Replacements in a nanobody against the RQC P-site tRNA stabilizing factor

The starting design was a nanobody of 119 residues, modelled with its CDR loops against the strands and loops of the bacterial RQC P-site tRNA stabilizing factor and its framework beside the target's tail. All structures and binding effects here were computed, not measured, and may be mistaken. Numbering runs sequentially along each chain, not by an antibody scheme.

Target: MAKGNSRGEDVRLDKFLQLSRLVKRRVSAREACRGGRVQVNGRIARPGREVKVGDEITLIWGRKALTVKVLALPERSIPASQAKTLYSIIGEESIPSPEYQDFS

Starting nanobody: EVQLLESGGGLVQPGGSLRLSCAASGRIEDFFFMAWFRQAPGKERELVSEIQADGSTNYADSVKGRFTISRDNSKNTLYLQMNSLKPEDTAVYYCNAYGVRSGKRYQYWGQGTLVTVSS

In CDR1, Asp30 formed a salt bridge with the target's Arg43 and hydrogen bonds with its Gln39 and Ile44, while Phe32 and Phe33 supplied aromatic contacts. Glu50 in CDR2 paired with the target's Arg63. In CDR3, Val100 lay against the target's Thr58, Ser102 hydrogen-bonded to its Glu56, and Tyr98 and Arg105 met the stretch from its Glu93 to Pro96. Each mutant carried one replacement in the nanobody and was compared with the baseline, the best design up to that point.

The first mutant, F32S in CDR1, came out far behind in the prediction. The phenylalanine had rested on the target's Gln39, Thr58 and Ile60, and with serine the complex could not be modelled reliably. A small polar side chain probably left too much of that strand surface uncovered.

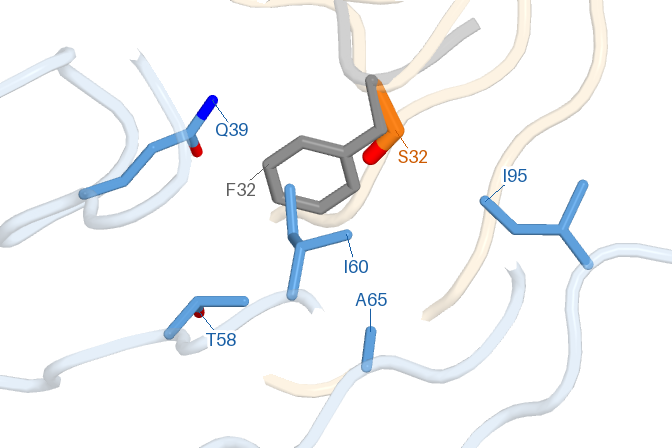
F32S overlaid on the baseline pose near the target's Gln39, Thr58 and Ile60, with the old side chain gray, the new one orange and target residues blue. Here and below, any dashes link polar atoms that lie close in one sampled model; the text goes by what most predictions agree on, which may be fewer bonds.

G103L, in CDR3, fell far behind in the prediction. The glycine had only grazed the target's Thr67 and the strand from Ile90 to Glu93, and the leucine mutant had no dependable placement. Such light contact may have meant close approach with no room for a side chain.

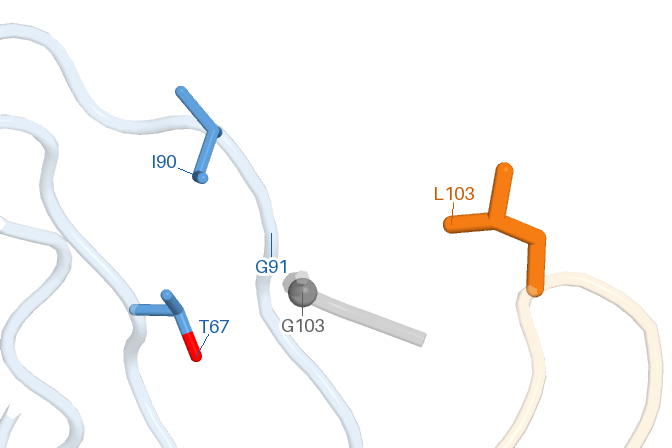
G103L overlaid on the baseline pose, with the target's Thr67, Ile90 and Gly91.

At the same position, G103Y also trailed by a wide predicted margin, and its pose was equally uncertain. Since neither an aliphatic nor an aromatic group suited the site, the loop probably needed glycine's small size or its backbone freedom.

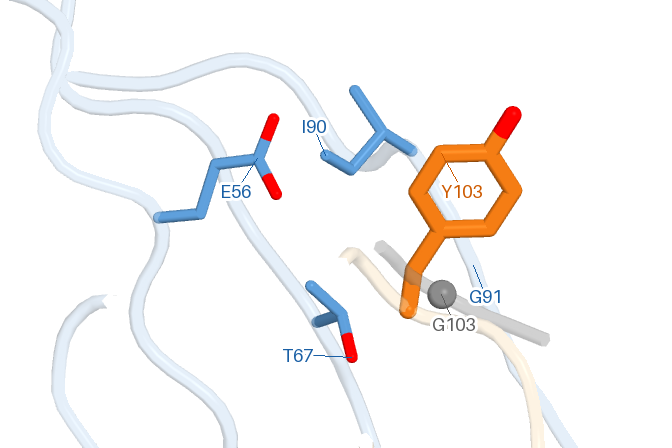
G103Y with the target's Glu56, Thr67, Ile90 and Gly91.

The prediction put Y98E, in CDR3, far behind. Tyrosine had lain against the target's Ile95 and Pro96, and glutamate left the binding mode unresolved. A carboxylate is costly to bury and was presumably a poor substitute for a ring on that nonpolar patch.

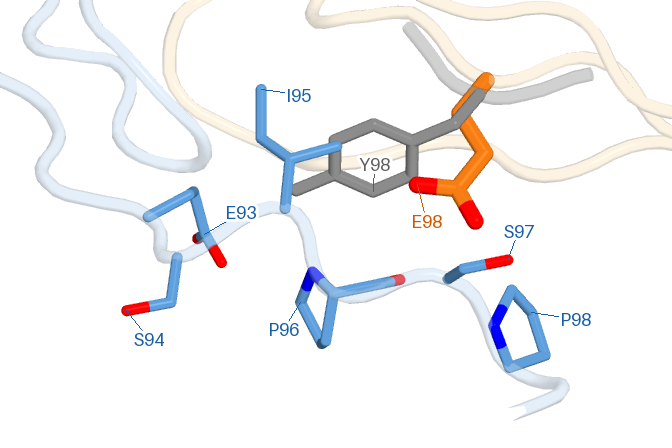
Y98E beside the target segment from Glu93 to Pro98.

Q52K, in CDR2, came out behind in the prediction. Glutamine had brushed the target's Gly62, whereas lysine found no lasting partner. The nanobody's Phe32 and Ala53 gained contacts, but its Asp30 lost the hydrogen bond to the target's Ile44 backbone and its Phe37 left the target's Gln101. The cost may have come from that rearrangement.

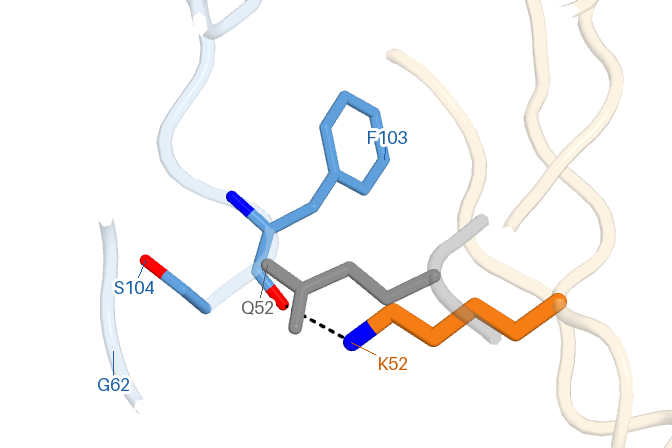
Q52K with the target's Gly62, Phe103 and Ser104.

With R27Q in CDR1, the mutant again ended up behind in the prediction. The nanobody's arginine had leaned on the target's Arg43 despite their like charges, and glutamine hardly reached it. Arginines can stack their flat guanidinium groups, so the lost contact may have been worth more than any relief from repulsion.

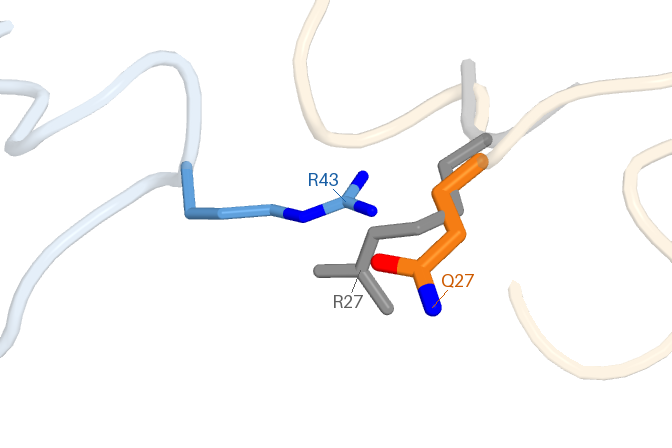
R27Q beside the target's Arg43.

R101Y, in CDR3, came out ahead in the prediction. Neither arginine nor tyrosine held a consistent contact with the target in this comparison, so the contacts did not explain the gain. The mutant became the baseline, and Tyr101 was carried forward.

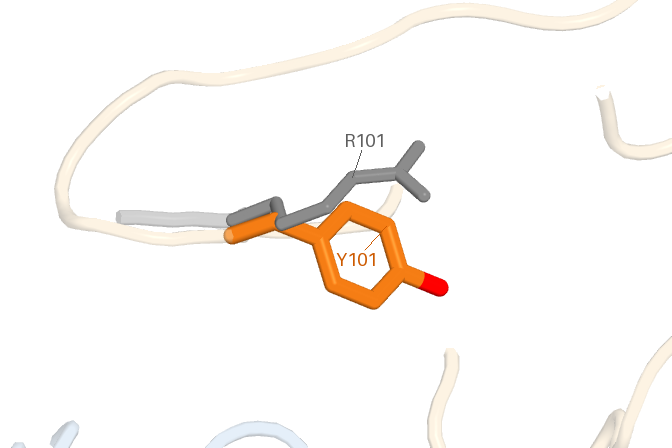
R101Y, with no target residue close enough to be drawn.

I28T, in CDR1, landed far behind the new baseline in the prediction. Isoleucine had made no regular target contact, and threonine only skimmed the target's Arg43. The neighboring Arg27 lost its contact with Arg43 and Gln52 left the target's Gly62, although Phe37 and Arg105 picked up contacts with target prolines. Isoleucine may have been supporting the shape of CDR1 from within.

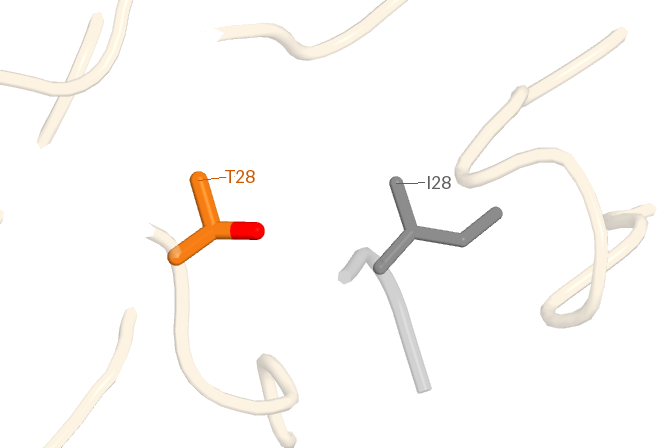
I28T with the old nanobody overlaid on the new pose and no target residue near enough to show.

For Q52G in CDR2, the prediction placed the mutant a long way behind. In this baseline the glutamine rested against the target's Gly62, and glycine gave up that contact. The nanobody's Ala53 also left the target's Ile60, while its Phe32 and Asp54 made new contacts. As with lysine, the effects spread beyond the site, suggesting that glutamine helped to position the loops.

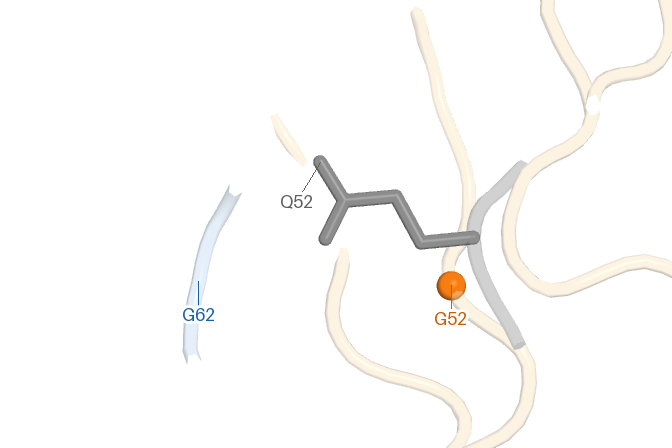
Q52G beside the target's Gly62.

D30N, in CDR1, came out far behind in the prediction. Asparagine kept the hydrogen bonds to the target's Gln39 and Ile44 and still touched Arg43, but it could not form the salt bridge. The pose shifted, with the nanobody's Arg27 and Phe33 losing contact with the target's Arg43 and Arg63, respectively. Because the two side chains are so similar in shape, the negative charge was the likely missing ingredient.

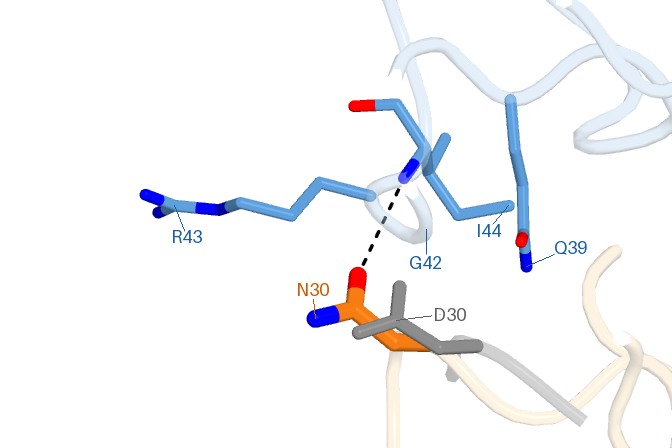
D30N with the target's Gln39, Gly42, Arg43 and Ile44.

R105V, in CDR3, moved ahead in the prediction. Arginine had lain along the target's Glu93 and hydrogen-bonded to the Ser94 backbone. Valine instead made a backbone hydrogen bond with Glu93 and nestled against Ile95. The nanobody's Phe32 gained contacts with the target's Arg37, Gln39 and Thr58, while Phe37, Gln52 and Ala53 gave some up. A compact, nonpolar side chain that favors extended backbone plausibly suited this strand end. Val105 joined Tyr101 in the baseline.

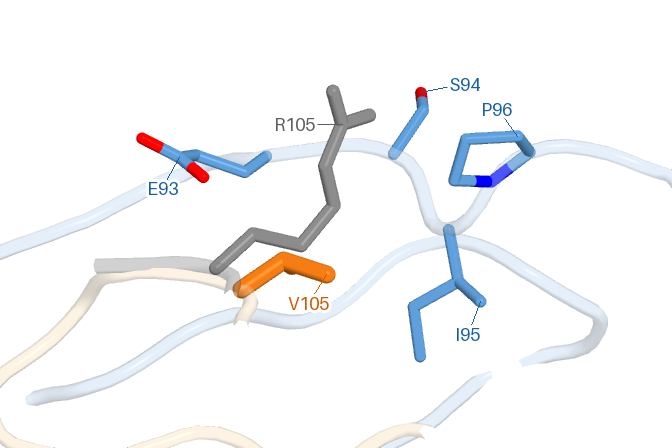
R105V with the target's Glu93, Ser94, Ile95 and Pro96.

The prediction left A53P, in CDR2, far behind that baseline. Alanine had sat against the target's Gly36, and the proline mutant could not be placed with any certainty. Proline restricts the backbone and lacks an amide hydrogen, and either feature could have distorted the loop.

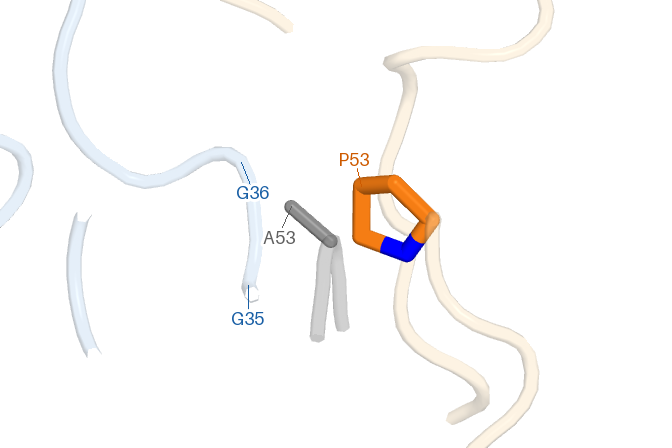
A53P with the target's Gly35 and Gly36.

E29F, in CDR1, finished far behind in the prediction. Glutamate had contacted the target's Ile44, but the ring made only glancing contact with Gly42 and Arg43. The nanobody's Asp30 gained a backbone hydrogen bond with Gly42, yet its Arg27 came away from Arg43 and its Tyr101 lost a contact it had by then made with Gly42. The bulkier residue seemed to rearrange the loop without finding a nonpolar surface of its own.

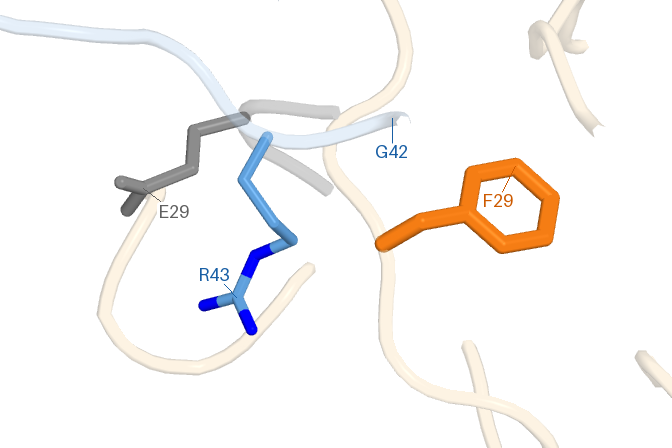
E29F with the old nanobody overlaid on the new pose, beside the target's Gly42 and Arg43.

Back in CDR3, Y98L was predicted to fall far behind. No trustworthy pose replaced the one in which tyrosine covered the target's Ile95 and Pro96. Leucine is nonpolar, so the earlier result with glutamate was unlikely to be about charge alone. The reach and flat face of the ring probably mattered too.

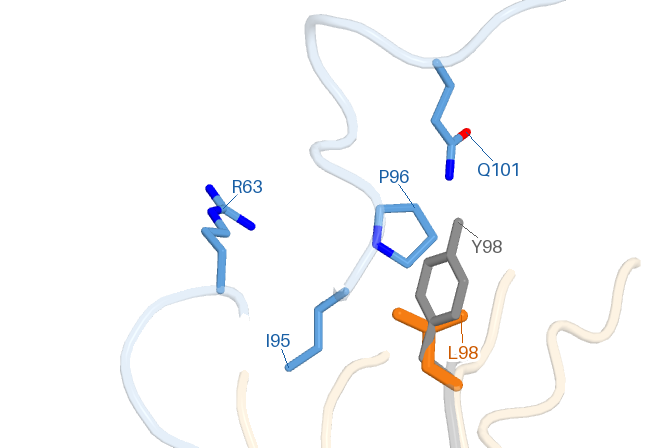
Y98L with the target's Arg63, Ile95, Pro96 and Gln101.

Q52K, tried again on the baseline carrying Tyr101 and Val105, came out far behind in the prediction. Neither glutamine nor lysine now contacted the target consistently, and the only change was an added contact between the nanobody's Val105 and the target's Glu93. The contacts did not account for so large a loss.

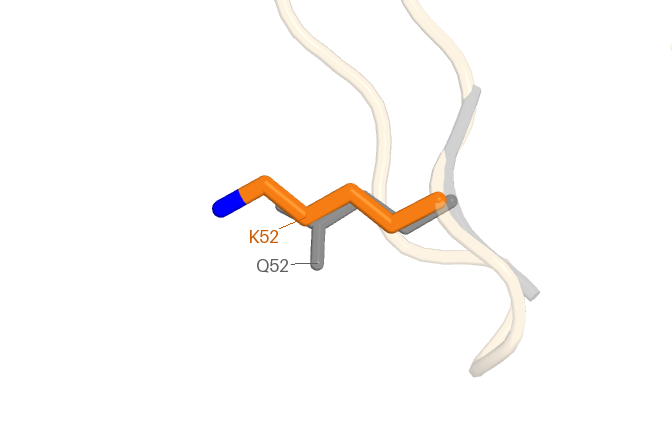
Q52K in this baseline, with no target residue within drawing range.

V105N, in CDR3, dropped far behind in the prediction. Asparagine touched the target's Glu93 but lost valine's backbone hydrogen bond and its contact with Ile95. Elsewhere, the nanobody's Asp30 and Asp54 lost hydrogen bonds to the target's Ile44 and Gly35, and its Tyr98 slipped off Pro96. A short polar side chain apparently could not seat this part of the loop as valine had.

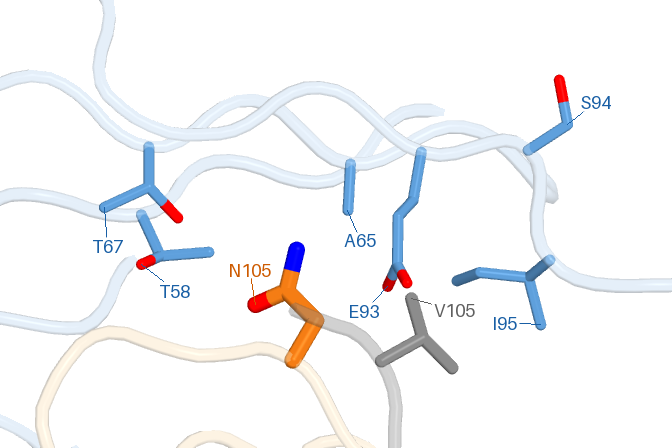
V105N with the target's Thr58, Ala65, Thr67, Glu93, Ser94 and Ile95.

A wide predicted gap put F33W, in CDR1, behind the baseline. Tryptophan kept phenylalanine's contacts with the target's Arg63 and Ile95, but the adjacent Phe32 lost its hold on the target's Arg37, Gln39 and Thr58. The larger ring may have preserved its own contacts by displacing its neighbor.

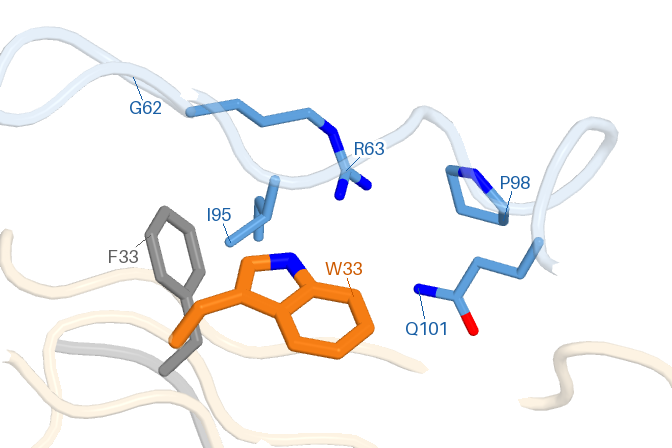
F33W with the target's Gly62, Arg63, Ile95, Pro98 and Gln101.

V105T, in CDR3, came out far behind in the prediction. Like asparagine, threonine touched the target's Glu93 without the backbone hydrogen bond or the Ile95 contact. The nanobody's Phe32 and Glu50 also lost contacts. Threonine has nearly valine's shape, with a hydroxyl in place of a methyl, so nonpolar character seemed to matter beyond size and branching.

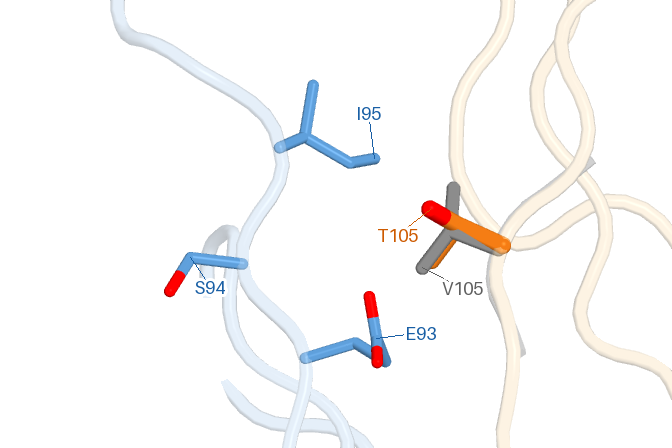
V105T with the target's Glu93, Ser94 and Ile95.

Y98R, in CDR3, ended far behind in the prediction. Tyrosine's seat on the target's Ile95 and Pro96 again gave way to an uncertain pose. Acidic, aliphatic and basic replacements had all fared alike, which pointed to a need for the aromatic ring, although no other aromatic residue was tried.

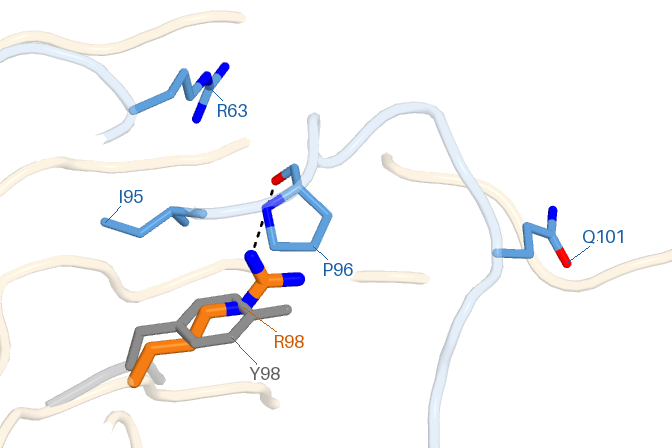
Y98R with the target's Arg63, Ile95, Pro96 and Gln101.

The best design overall was therefore R101Y/R105V. It came out far ahead of the starting nanobody in the prediction, with a confidently modelled interface.

Final nanobody: EVQLLESGGGLVQPGGSLRLSCAASGRIEDFFFMAWFRQAPGKERELVSEIQADGSTNYADSVKGRFTISRDNSKNTLYLQMNSLKPEDTAVYYCNAYGVYSGKVYQYWGQGTLVTVSS

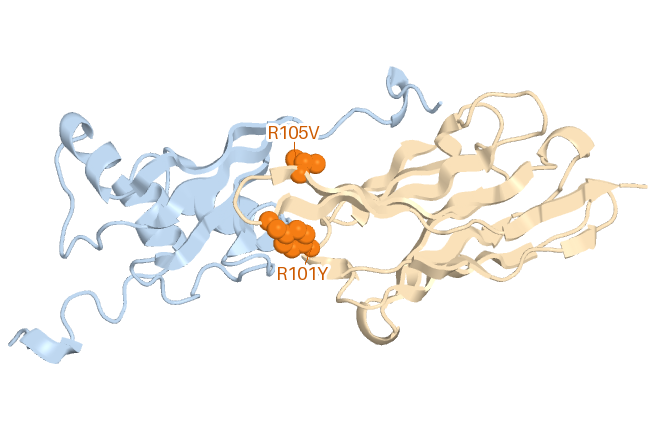
The whole final complex, with the target pale blue, the nanobody pale orange and the side chains that differ from the start as orange spheres.

Against this target, the predictions favored a nanobody that combined charge pairing with closely fitted nonpolar contacts. Around the target's Arg43 and Ile44, they favored a negative charge at nanobody position 30, flanked by Arg27 and Glu29. They favored phenylalanine at 32 over the target's Gln39, Thr58 and Ile60, and phenylalanine rather than tryptophan at 33. The target's Ile95 was a shared nonpolar anchor for Phe33, Tyr98 and Val105, with an aromatic ring preferred at 98 and a compact hydrophobic side chain at 105. Tyrosine was preferred to arginine at 101, where it finally lay against the target's Gly42. The nanobody's Glu50 and Ser102 kept their polar links to the target's Arg63 and Glu56, but neither was varied.

The predictions disfavored bulk at Gly103, proline at 53, a neutral amide at 30 and small polar residues at 32 or 105. They also argued for keeping the nanobody's Ile28 and Gln52, since residues with little direct contact could still be costly to replace.